Editing an antibody against indole-3-glycerol phosphate synthase

Our target is indole-3-glycerol phosphate synthase (trpC) from Aeropyrum pernix: MRDSFLQKAIASAKDRTSLLEEIAGNCSPKPGRPSLSSSIREWVYRVGGAVIAEYKRCSPSAGAISTLDPVSYVQATRDASAAYSVLTEPNWFCGSIELIPYFARYKPVLAKDFIVSETQIRIAACMGASAALLIMEALTPRELQELAAAASRYGVEVLVETPDASHAVEASRLAPGSIIGVNSRDLKTLRVDYEAMLREVSKAREQLPGEVILVAESGIDSPDKALKAFKAGAQAILVGTAFMKNPQLREKILAELLQIP

We start from this antibody Fv, its heavy and light chains each numbered sequentially: VH: EVQLVQSGAEVKKPGESLKISCKGSGYSFTSYWIEWVRQMPGKGLEWMGEIDPSDSYTKYEKNFKGQVTISADKSISTAYLQWSSLKASDTAMYYCARGTYWDLSPKWAFDIWGQGTLVTVSS VL: EIVLTQSPGTLSLSPGERATLSCRSSQSLVHDDSNTYLHWYQQKPGQAPRLLIYKVSNRDSGIPDRFSGSGSGTDFTLTISRLEPEDFAVYYCMQGTHWPLTFGGGTKVEIK

Backbone model:
Amino acid sequence: MRDSFLQKAIASAKDRTSLLEEIAGNCSPKPGRPSLSSSIREWVYRVGGAVIAEYKRCSPSAGAISTLDPVSYVQATRDASAAYSVLTEPNWFCGSIELIPYFARYKPVLAKDFIVSETQIRIAACMGASAALLIMEALTPRELQELAAAASRYGVEVLVETPDASHAVEASRLAPGSIIGVNSRDLKTLRVDYEAMLREVSKAREQLPGEVILVAESGIDSPDKALKAFKAGAQAILVGTAFMKNPQLREKILAELLQIP
Amino acid sequence: EVQLVQSGAEVKKPGESLKISCKGSGYSFTSYWIEWVRQMPGKGLEWMGEIDPSDSYTKYEKNFKGQVTISADKSISTAYLQWSSLKASDTAMYYCARGTYWDLSPKWAFDIWGQGTLVTVSS
Amino acid sequence: EIVLTQSPGTLSLSPGERATLSCRSSQSLVHDDSNTYLHWYQQKPGQAPRLLIYKVSNRDSGIPDRFSGSGSGTDFTLTISRLEPEDFAVYYCMQGTHWPLTFGGGTKVEIK
């Protein structure tokens, strides 16, 4: 059987973690890390929705996306962003754990990687991350529960990325208190199905308690798509390549949110 | 030589079932998607859906979901398109095509096409 | 669903002339991975389609240099610099960026 991208990424993450444990030692989570969930809720209260701006230099299928440095990206995005999503995966996304401090001084940071061990969560928190991504499709139910519990011990919030509403509901049960993402990108095909994502966000919103934060991920490249995601029930959107290529999109989305009564 | 060979033309009556085939040769069948495309007489191309033959993961365009079944038998390098109950409006040419996978060449296109299977449904 | 609008519907030209075919998308075709999955296919009468150009501007193996593609975002062009007799066919654009995959309506290039 041909290995999927996800399978290769998981295998790489396991290898990286072994080396990281040998090199990083016993660092402690940084104190005073801001809450991702609190920032999202504040933006929802103030303007009706939150934007998580993603810093992503490369992707598996495209290679290089942008040479924009972290400082320049923050300058262009921080005023309209509730948080940052920072890719720390080095092989396909050109990320690094060392990128986290550049963003964490300004906003809550979601460490975005293929997380398979609590060591990855601890070290992200050492660098200042407020939250860590868990990919439901990459983990068994037991692994998801164990990693979410480990994140809690390190004072790290969790965003669980899911493919649909049924998985979103299951993720909320397996990892109570987590932020739940619905991803429009099919991890098998790497194609985006935005309309399916909207339907699944709406279904998830109906089935989940109102206090559960829903995040719409991938495929949001216009103000119209952002507004539709919020109307479907997402409290936040996560936007990467579109912001890396068009910084003005962020301001257009904020302007549209301010026009909603 | 890399090729997709489809089963022969079919003449059917409304309500009959049908299963047409697409056999790949000259390449690793499980390394590529198989795409299905309909072309109604005198009309353009319509994407119907796709299958990954390695694990039978399947996706359908919304108007074809529930109307056809896409399947594959990787042991004989063959994909299938199947109707349980044909309608006259199913009269069309049906193509299979090879779609690229995420870790291959940056094509992300349909680079090899079958010769087509003409399906005629008439009373 | 992404609508691809091809124009003109029919292009009547003589051999040796330059053909310019347009494909316009209802939304940007730039994928989250920064690629643009806009492709061009040729279909001659009685034949299956053939891939000409993938990802806007890349010729498939064996496609003559007289075929070129360009464009970005929502506006794309297929150019045949000097028409040969075998180039009289229907040309389709297709997008693979957004689900579901969609084709344009086609442009028929015919002898004037």

Every structure and every change in binding here is a computed prediction, and none is a measurement.

The first trial is light p.Thr97Asp, and it is predicted to bind just as poorly as the start. The edit adds negative charge to CDR-L3, but neither version settles convincingly on the target, so we have no contacts to compare. The start remains the parent sequence, our best design so far.

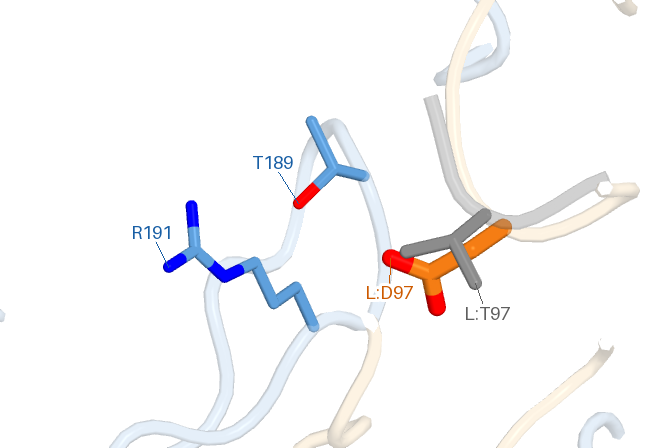
Light p.Thr97Asp near target Thr189 and Arg191, with the old binder overlaid on the new pose, the old side chain gray, the new one orange and target residues blue. Here and below, any dashes link polar atoms that lie close in one sampled model; the text follows the consensus of the predictions, so the two can differ.

With light p.Asp33Leu + p.Asn35Tyr, predicted binding is no better. Two small polar side chains in CDR-L1 become more hydrophobic, yet the antibody's placement stays uncertain, and we keep neither edit.

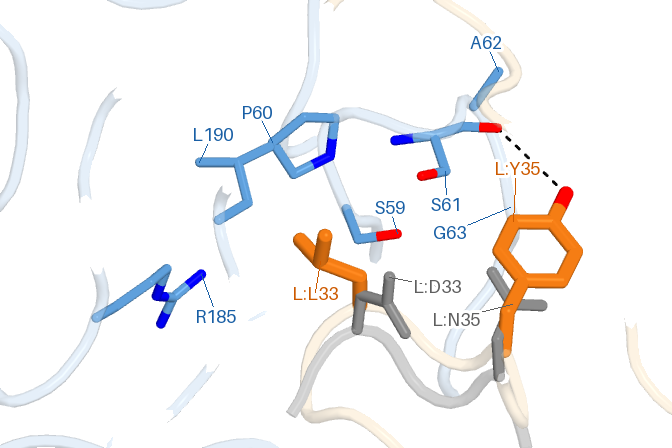
Light p.Asp33Leu + p.Asn35Tyr with target Ser59 to Gly63, Arg185 and Leu190.

Next is light p.Trp99Tyr, which is expected to be an equally poor binder. A smaller aromatic side chain with a hydroxyl in CDR-L3 does not by itself produce a defined interface. The parent sequence stands.

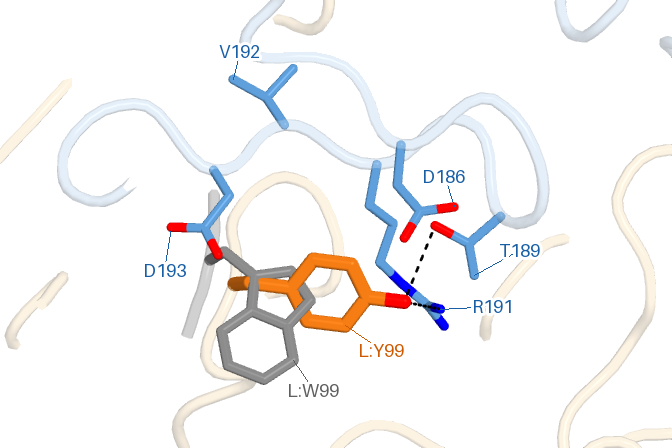
Light p.Trp99Tyr beside target Thr189 and Arg191 to Asp193.

Heavy p.Trp108Tyr + light p.His31Phe + light p.Thr97Tyr leaves predicted binding as poor as before. These aromatic replacements in CDR-H3, CDR-L1 and CDR-L3 give no reliable complex to interpret, and they are dropped.

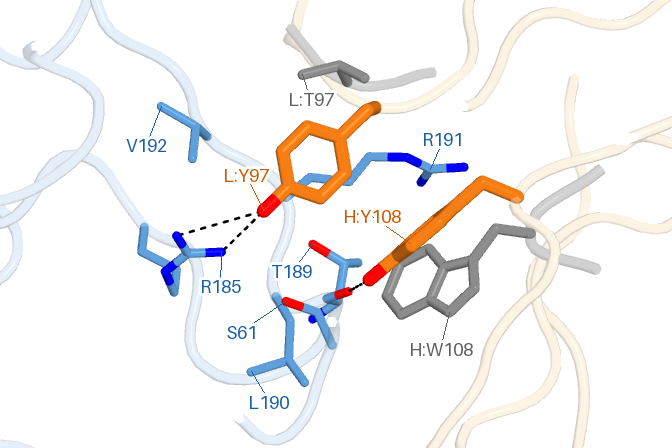
Heavy p.Trp108Tyr + light p.Thr97Tyr with target Ser61, Arg185 and Thr189 to Val192.

Now take heavy p.Ser105Glu + light p.Thr97Asp + light p.Trp99Tyr. This design is predicted to bind far more tightly, and it becomes the parent sequence. Where placement was uncertain, CDR-L3 now lies along a target loop. Light Asp97 and Tyr99 both form backbone-to-backbone hydrogen bonds with target Val192. The tyrosine also hydrogen-bonds to target Thr189 and rests against it and its neighbours Arg191 and Asp193. A ring with a polar tip plausibly suits such a polar surface. Heavy Glu105, in CDR-H3, makes no lasting contact. Remember that neither light edit helps alone, so the gain appears to need a combination, though we cannot say which.

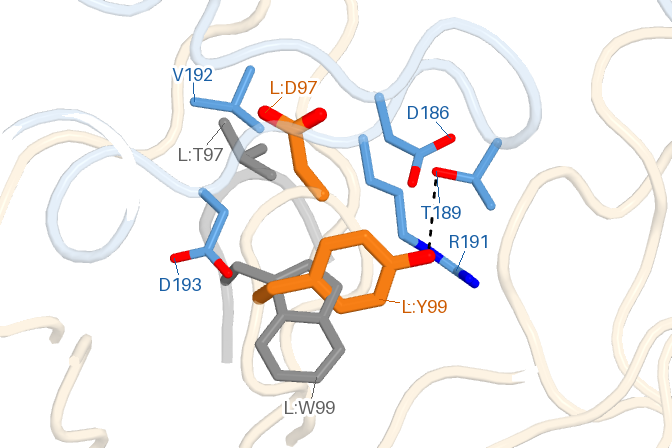
Light p.Trp99Tyr + p.Thr97Asp with target Asp186, Thr189 and Arg191 to Asp193.

On this background, heavy p.Trp108Tyr is expected to be a slightly stronger binder. The CDR-H3 tryptophan lies against target Leu190 and Arg191. Tyrosine keeps the arginine contact and exchanges the leucine contact for a hydrogen bond to the backbone of target Thr189. Elsewhere, light Asp32 gains a backbone hydrogen bond to target Thr241. The added polar contacts may explain the small gain, and we carry the edit forward.

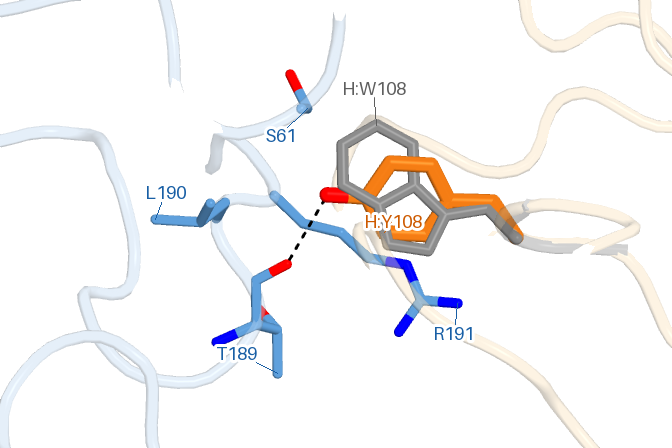
Heavy p.Trp108Tyr among target Ser61, Thr189, Leu190 and Arg191.

The next trial, heavy p.Glu105Ser + light p.Asp97Thr + light p.Tyr99Trp, is predicted to bind far more weakly. With these starting residues restored, the arrangement that pairs CDR-L3 with target Val192 gives way to an uncertain placement. Heavy Tyr108 apparently cannot hold the interface without the earlier set of edits, so we retain them.

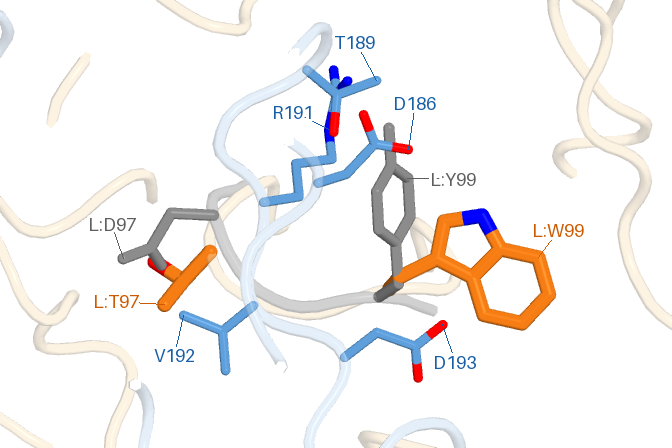
Light p.Tyr99Trp + p.Asp97Thr with target Thr189 and Arg191 to Asp193.

What about light p.Asp32Thr + p.Asp97Thr? We expect a much weaker binder. In the parent sequence, light Asp32 of CDR-L1 forms salt bridges with target Lys56 and Arg185 and contacts target Thr241, while light Asp97 bonds to the backbone of target Val192. The variant has no dependable docking position. Losing a carboxylate beside two positive groups is a plausible cause, but the edits are not separated, and both are discarded.

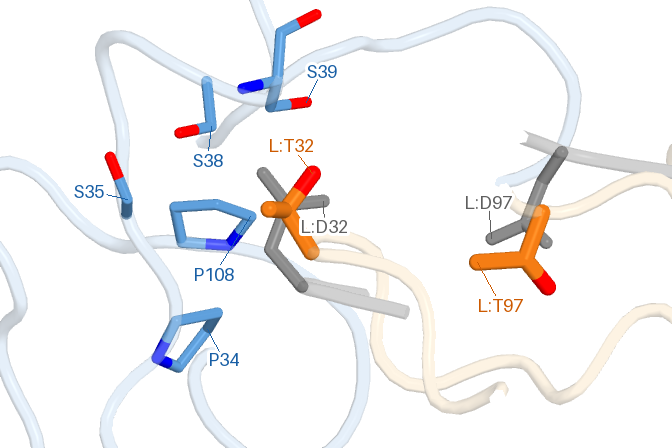
Light p.Asp32Thr + p.Asp97Thr, with the old binder overlaid on the new pose, near target Pro34, Ser35, Ser38, Ser39 and Pro108.

For heavy p.Leu104Tyr + heavy p.Glu105Ser + light p.Asp97Ser, the prediction is much weaker binding. Beforehand, heavy Leu104 in CDR-H3 leans on target Arg2, heavy Glu105 has no regular partner, and light Asp97 binds through its backbone. Afterwards, no trustworthy complex remains. Those contacts do not tell us which edit is responsible, and the parent sequence stays.

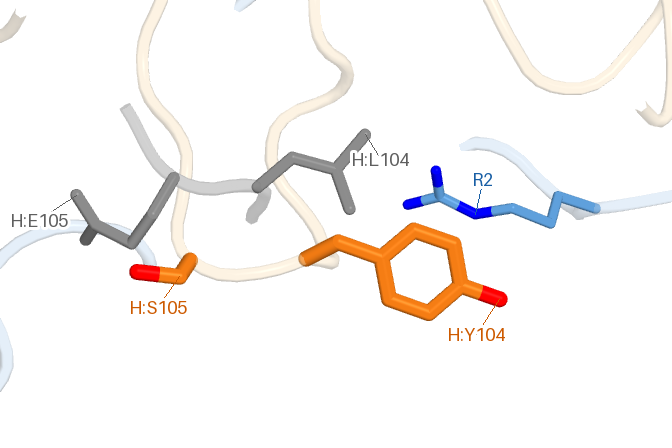
Heavy p.Leu104Tyr + p.Glu105Ser near target Arg2.

Heavy p.Ser54Asp + heavy p.Lys107Glu + light p.Ser34Glu is predicted to bind more tightly. In CDR-L1, light Ser34 hydrogen-bonds to target Lys245. The longer, charged glutamate makes that a salt bridge and also hydrogen-bonds to the side chain and backbone of target Ser66. In CDR-H2, heavy Asp54 meets target Met1, where serine had no stable contact. There are costs: heavy position 107 loses its hydrogen bond to the backbone of target Ser61, and heavy Leu104 leaves target Arg2. Light Glu34 is a tempting explanation, but the credit belongs to the group, and all three edits enter the parent sequence.

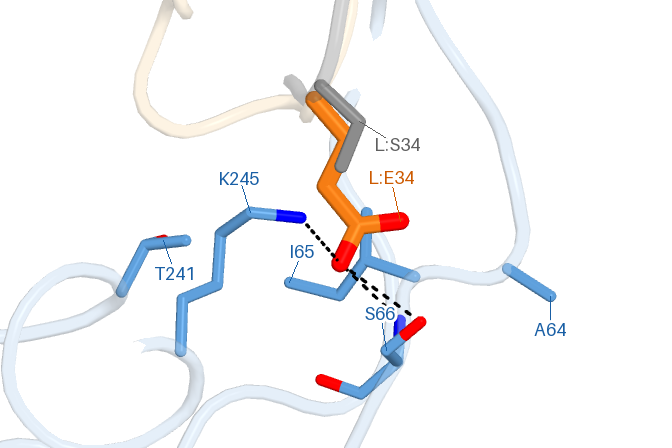
Light p.Ser34Glu with target Ala64 to Ser66, Thr241 and Lys245.

With heavy p.Glu105Ser + light p.Asp97Tyr, predicted binding is about the same. Neither residue at heavy 105 engages the target steadily. Light Tyr97 preserves the backbone bond to target Val192, adds a hydrogen bond to target Arg185, and lies against target Arg191 and Val192. The heavy chain gains polar contacts to target Arg2 and Arg191 but loses some packing against target Arg2, Phe5 and Lys188. These shifts may cancel. We keep the parent sequence, noting that heavy Glu105 is dispensable in this setting.

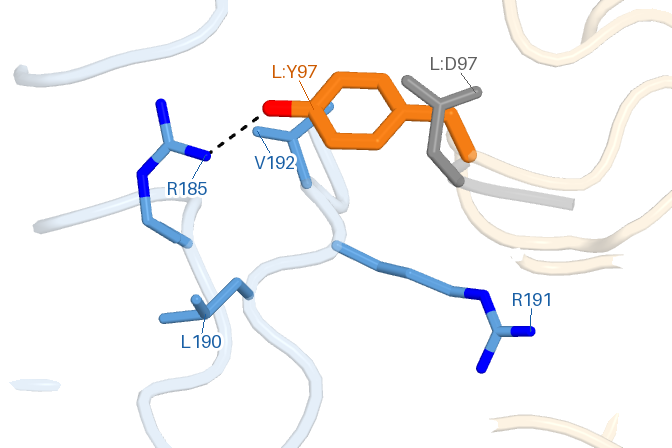
Light p.Asp97Tyr with target Arg185 and Leu190 to Val192.

Light p.Asp97Tyr alone is expected to be neither a stronger nor a weaker binder. The tyrosine makes the same contacts, plus a hydrogen bond to the backbone of target Leu190. Meanwhile, light Asp32 loses its salt bridge to target Arg185 and sits near the like-charged target Glu54, and light Tyr99 loses its packing against target Thr189. Despite some new packing elsewhere, one residue's gains may be offset by its neighbours' losses. Light Asp97 stays.

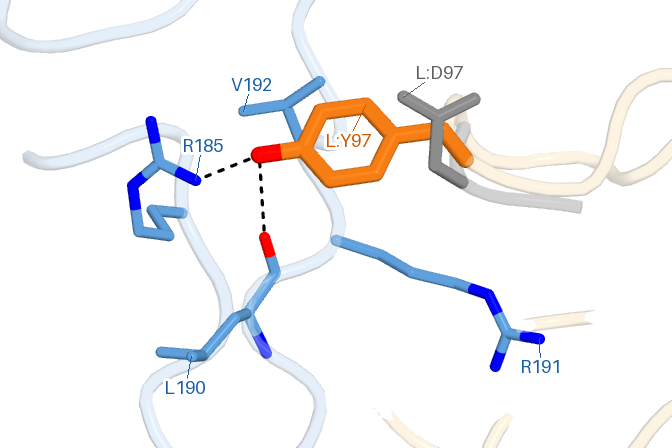
Light p.Asp97Tyr as a single edit, beside target Arg185, Leu190, Arg191 and Val192.

Heavy p.Ser31Asp + light p.Val30Glu + light p.Asn35Tyr makes no clear difference to predicted binding. Heavy position 31, in CDR-H1, only grazes target Arg2 either way, and light position 30 loses a faint contact with target Lys245. Light Asn35 just brushes target Ser61, whereas tyrosine sits against both Ser61 and Ala62. The new acids form no salt bridges, which may be why they bring no evident benefit, and we keep none of the three.

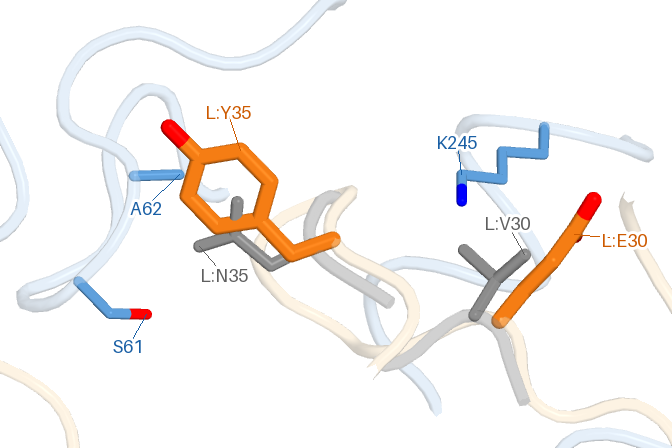
Light p.Asn35Tyr + p.Val30Glu with target Ser61, Ala62 and Lys245.

Heavy p.Asp55Gln + light p.Gly96Arg + light p.Tyr99Arg is expected to be a far weaker binder. In the parent sequence, heavy Asp55 in CDR-H2 forms a salt bridge with target Lys188, the backbone of light Gly96 bonds to target Arg191, and light Tyr99 covers the same loop. The variant cannot be placed with confidence. Removing an acid and bringing two bulky positive side chains toward target Arg191 could cause both repulsion and crowding, although no single edit can be blamed.

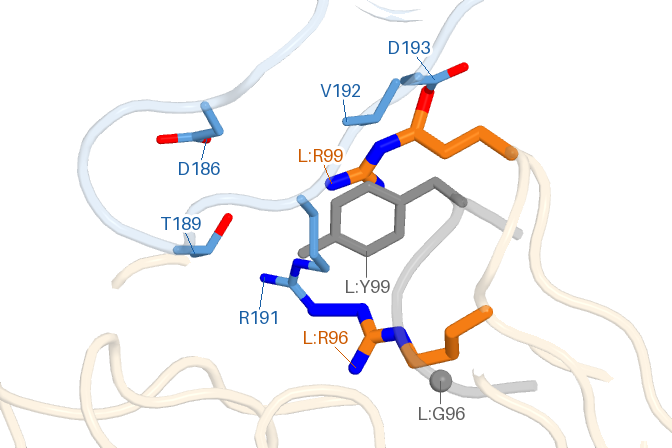
Light p.Tyr99Arg + p.Gly96Arg with target Asp186, Thr189 and Arg191 to Asp193.

The best design therefore carries heavy p.Ser54Asp + p.Ser105Glu + p.Lys107Glu + p.Trp108Tyr and light p.Ser34Glu + p.Thr97Asp + p.Trp99Tyr. It is predicted to bind far more tightly than the start, with moderate confidence in its interface.

Here is its sequence: VH: EVQLVQSGAEVKKPGESLKISCKGSGYSFTSYWIEWVRQMPGKGLEWMGEIDPDDSYTKYEKNFKGQVTISADKSISTAYLQWSSLKASDTAMYYCARGTYWDLEPEYAFDIWGQGTLVTVSS VL: EIVLTQSPGTLSLSPGERATLSCRSSQSLVHDDENTYLHWYQQKPGQAPRLLIYKVSNRDSGIPDRFSGSGSGTDFTLTISRLEPEDFAVYYCMQGDHYPLTFGGGTKVEIK

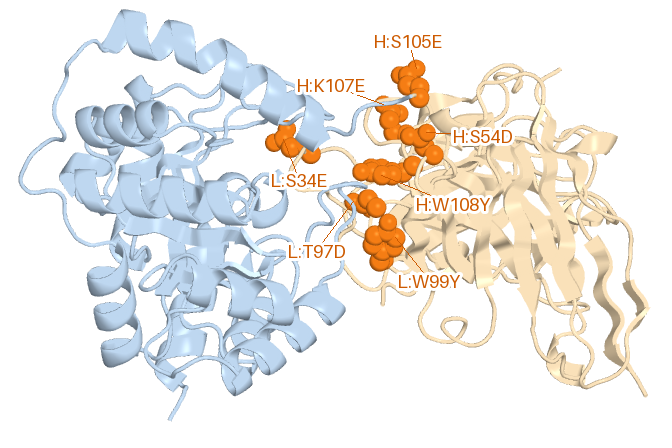
The final complex, with the target pale blue, the binder pale orange and side chains that differ from the start as orange spheres.

So what does this target want? The predictions favor a grip on its loop from Arg185 to Asp193. Light positions 97 and 99 pair with the backbone of target Val192, and tyrosines at light 99 and heavy 108 combine packing against target Arg191 with hydrogen bonds to target Thr189. Light 97 accepts aspartate or tyrosine. Heavy Trp33 and Trp102 provide further packing, though neither is tested by an edit.

Around that core, the predictions favor acids that reach a positive partner: heavy Glu50 for target Arg191, heavy Asp52 and Asp55 for target Lys188, heavy Asp103 for target Arg2, light Asp32 for target Lys56 and Arg185, and light Glu34 for target Lys245. On the evidence of grouped edits, they argue against removing the acids at light 32 or heavy 55, putting arginines at light 96 and 99, or combining heavy Tyr104 with serines at heavy 105 and light 97. Extra acids or rings at the edge need not improve predicted binding, so judge each new contact together with what it displaces.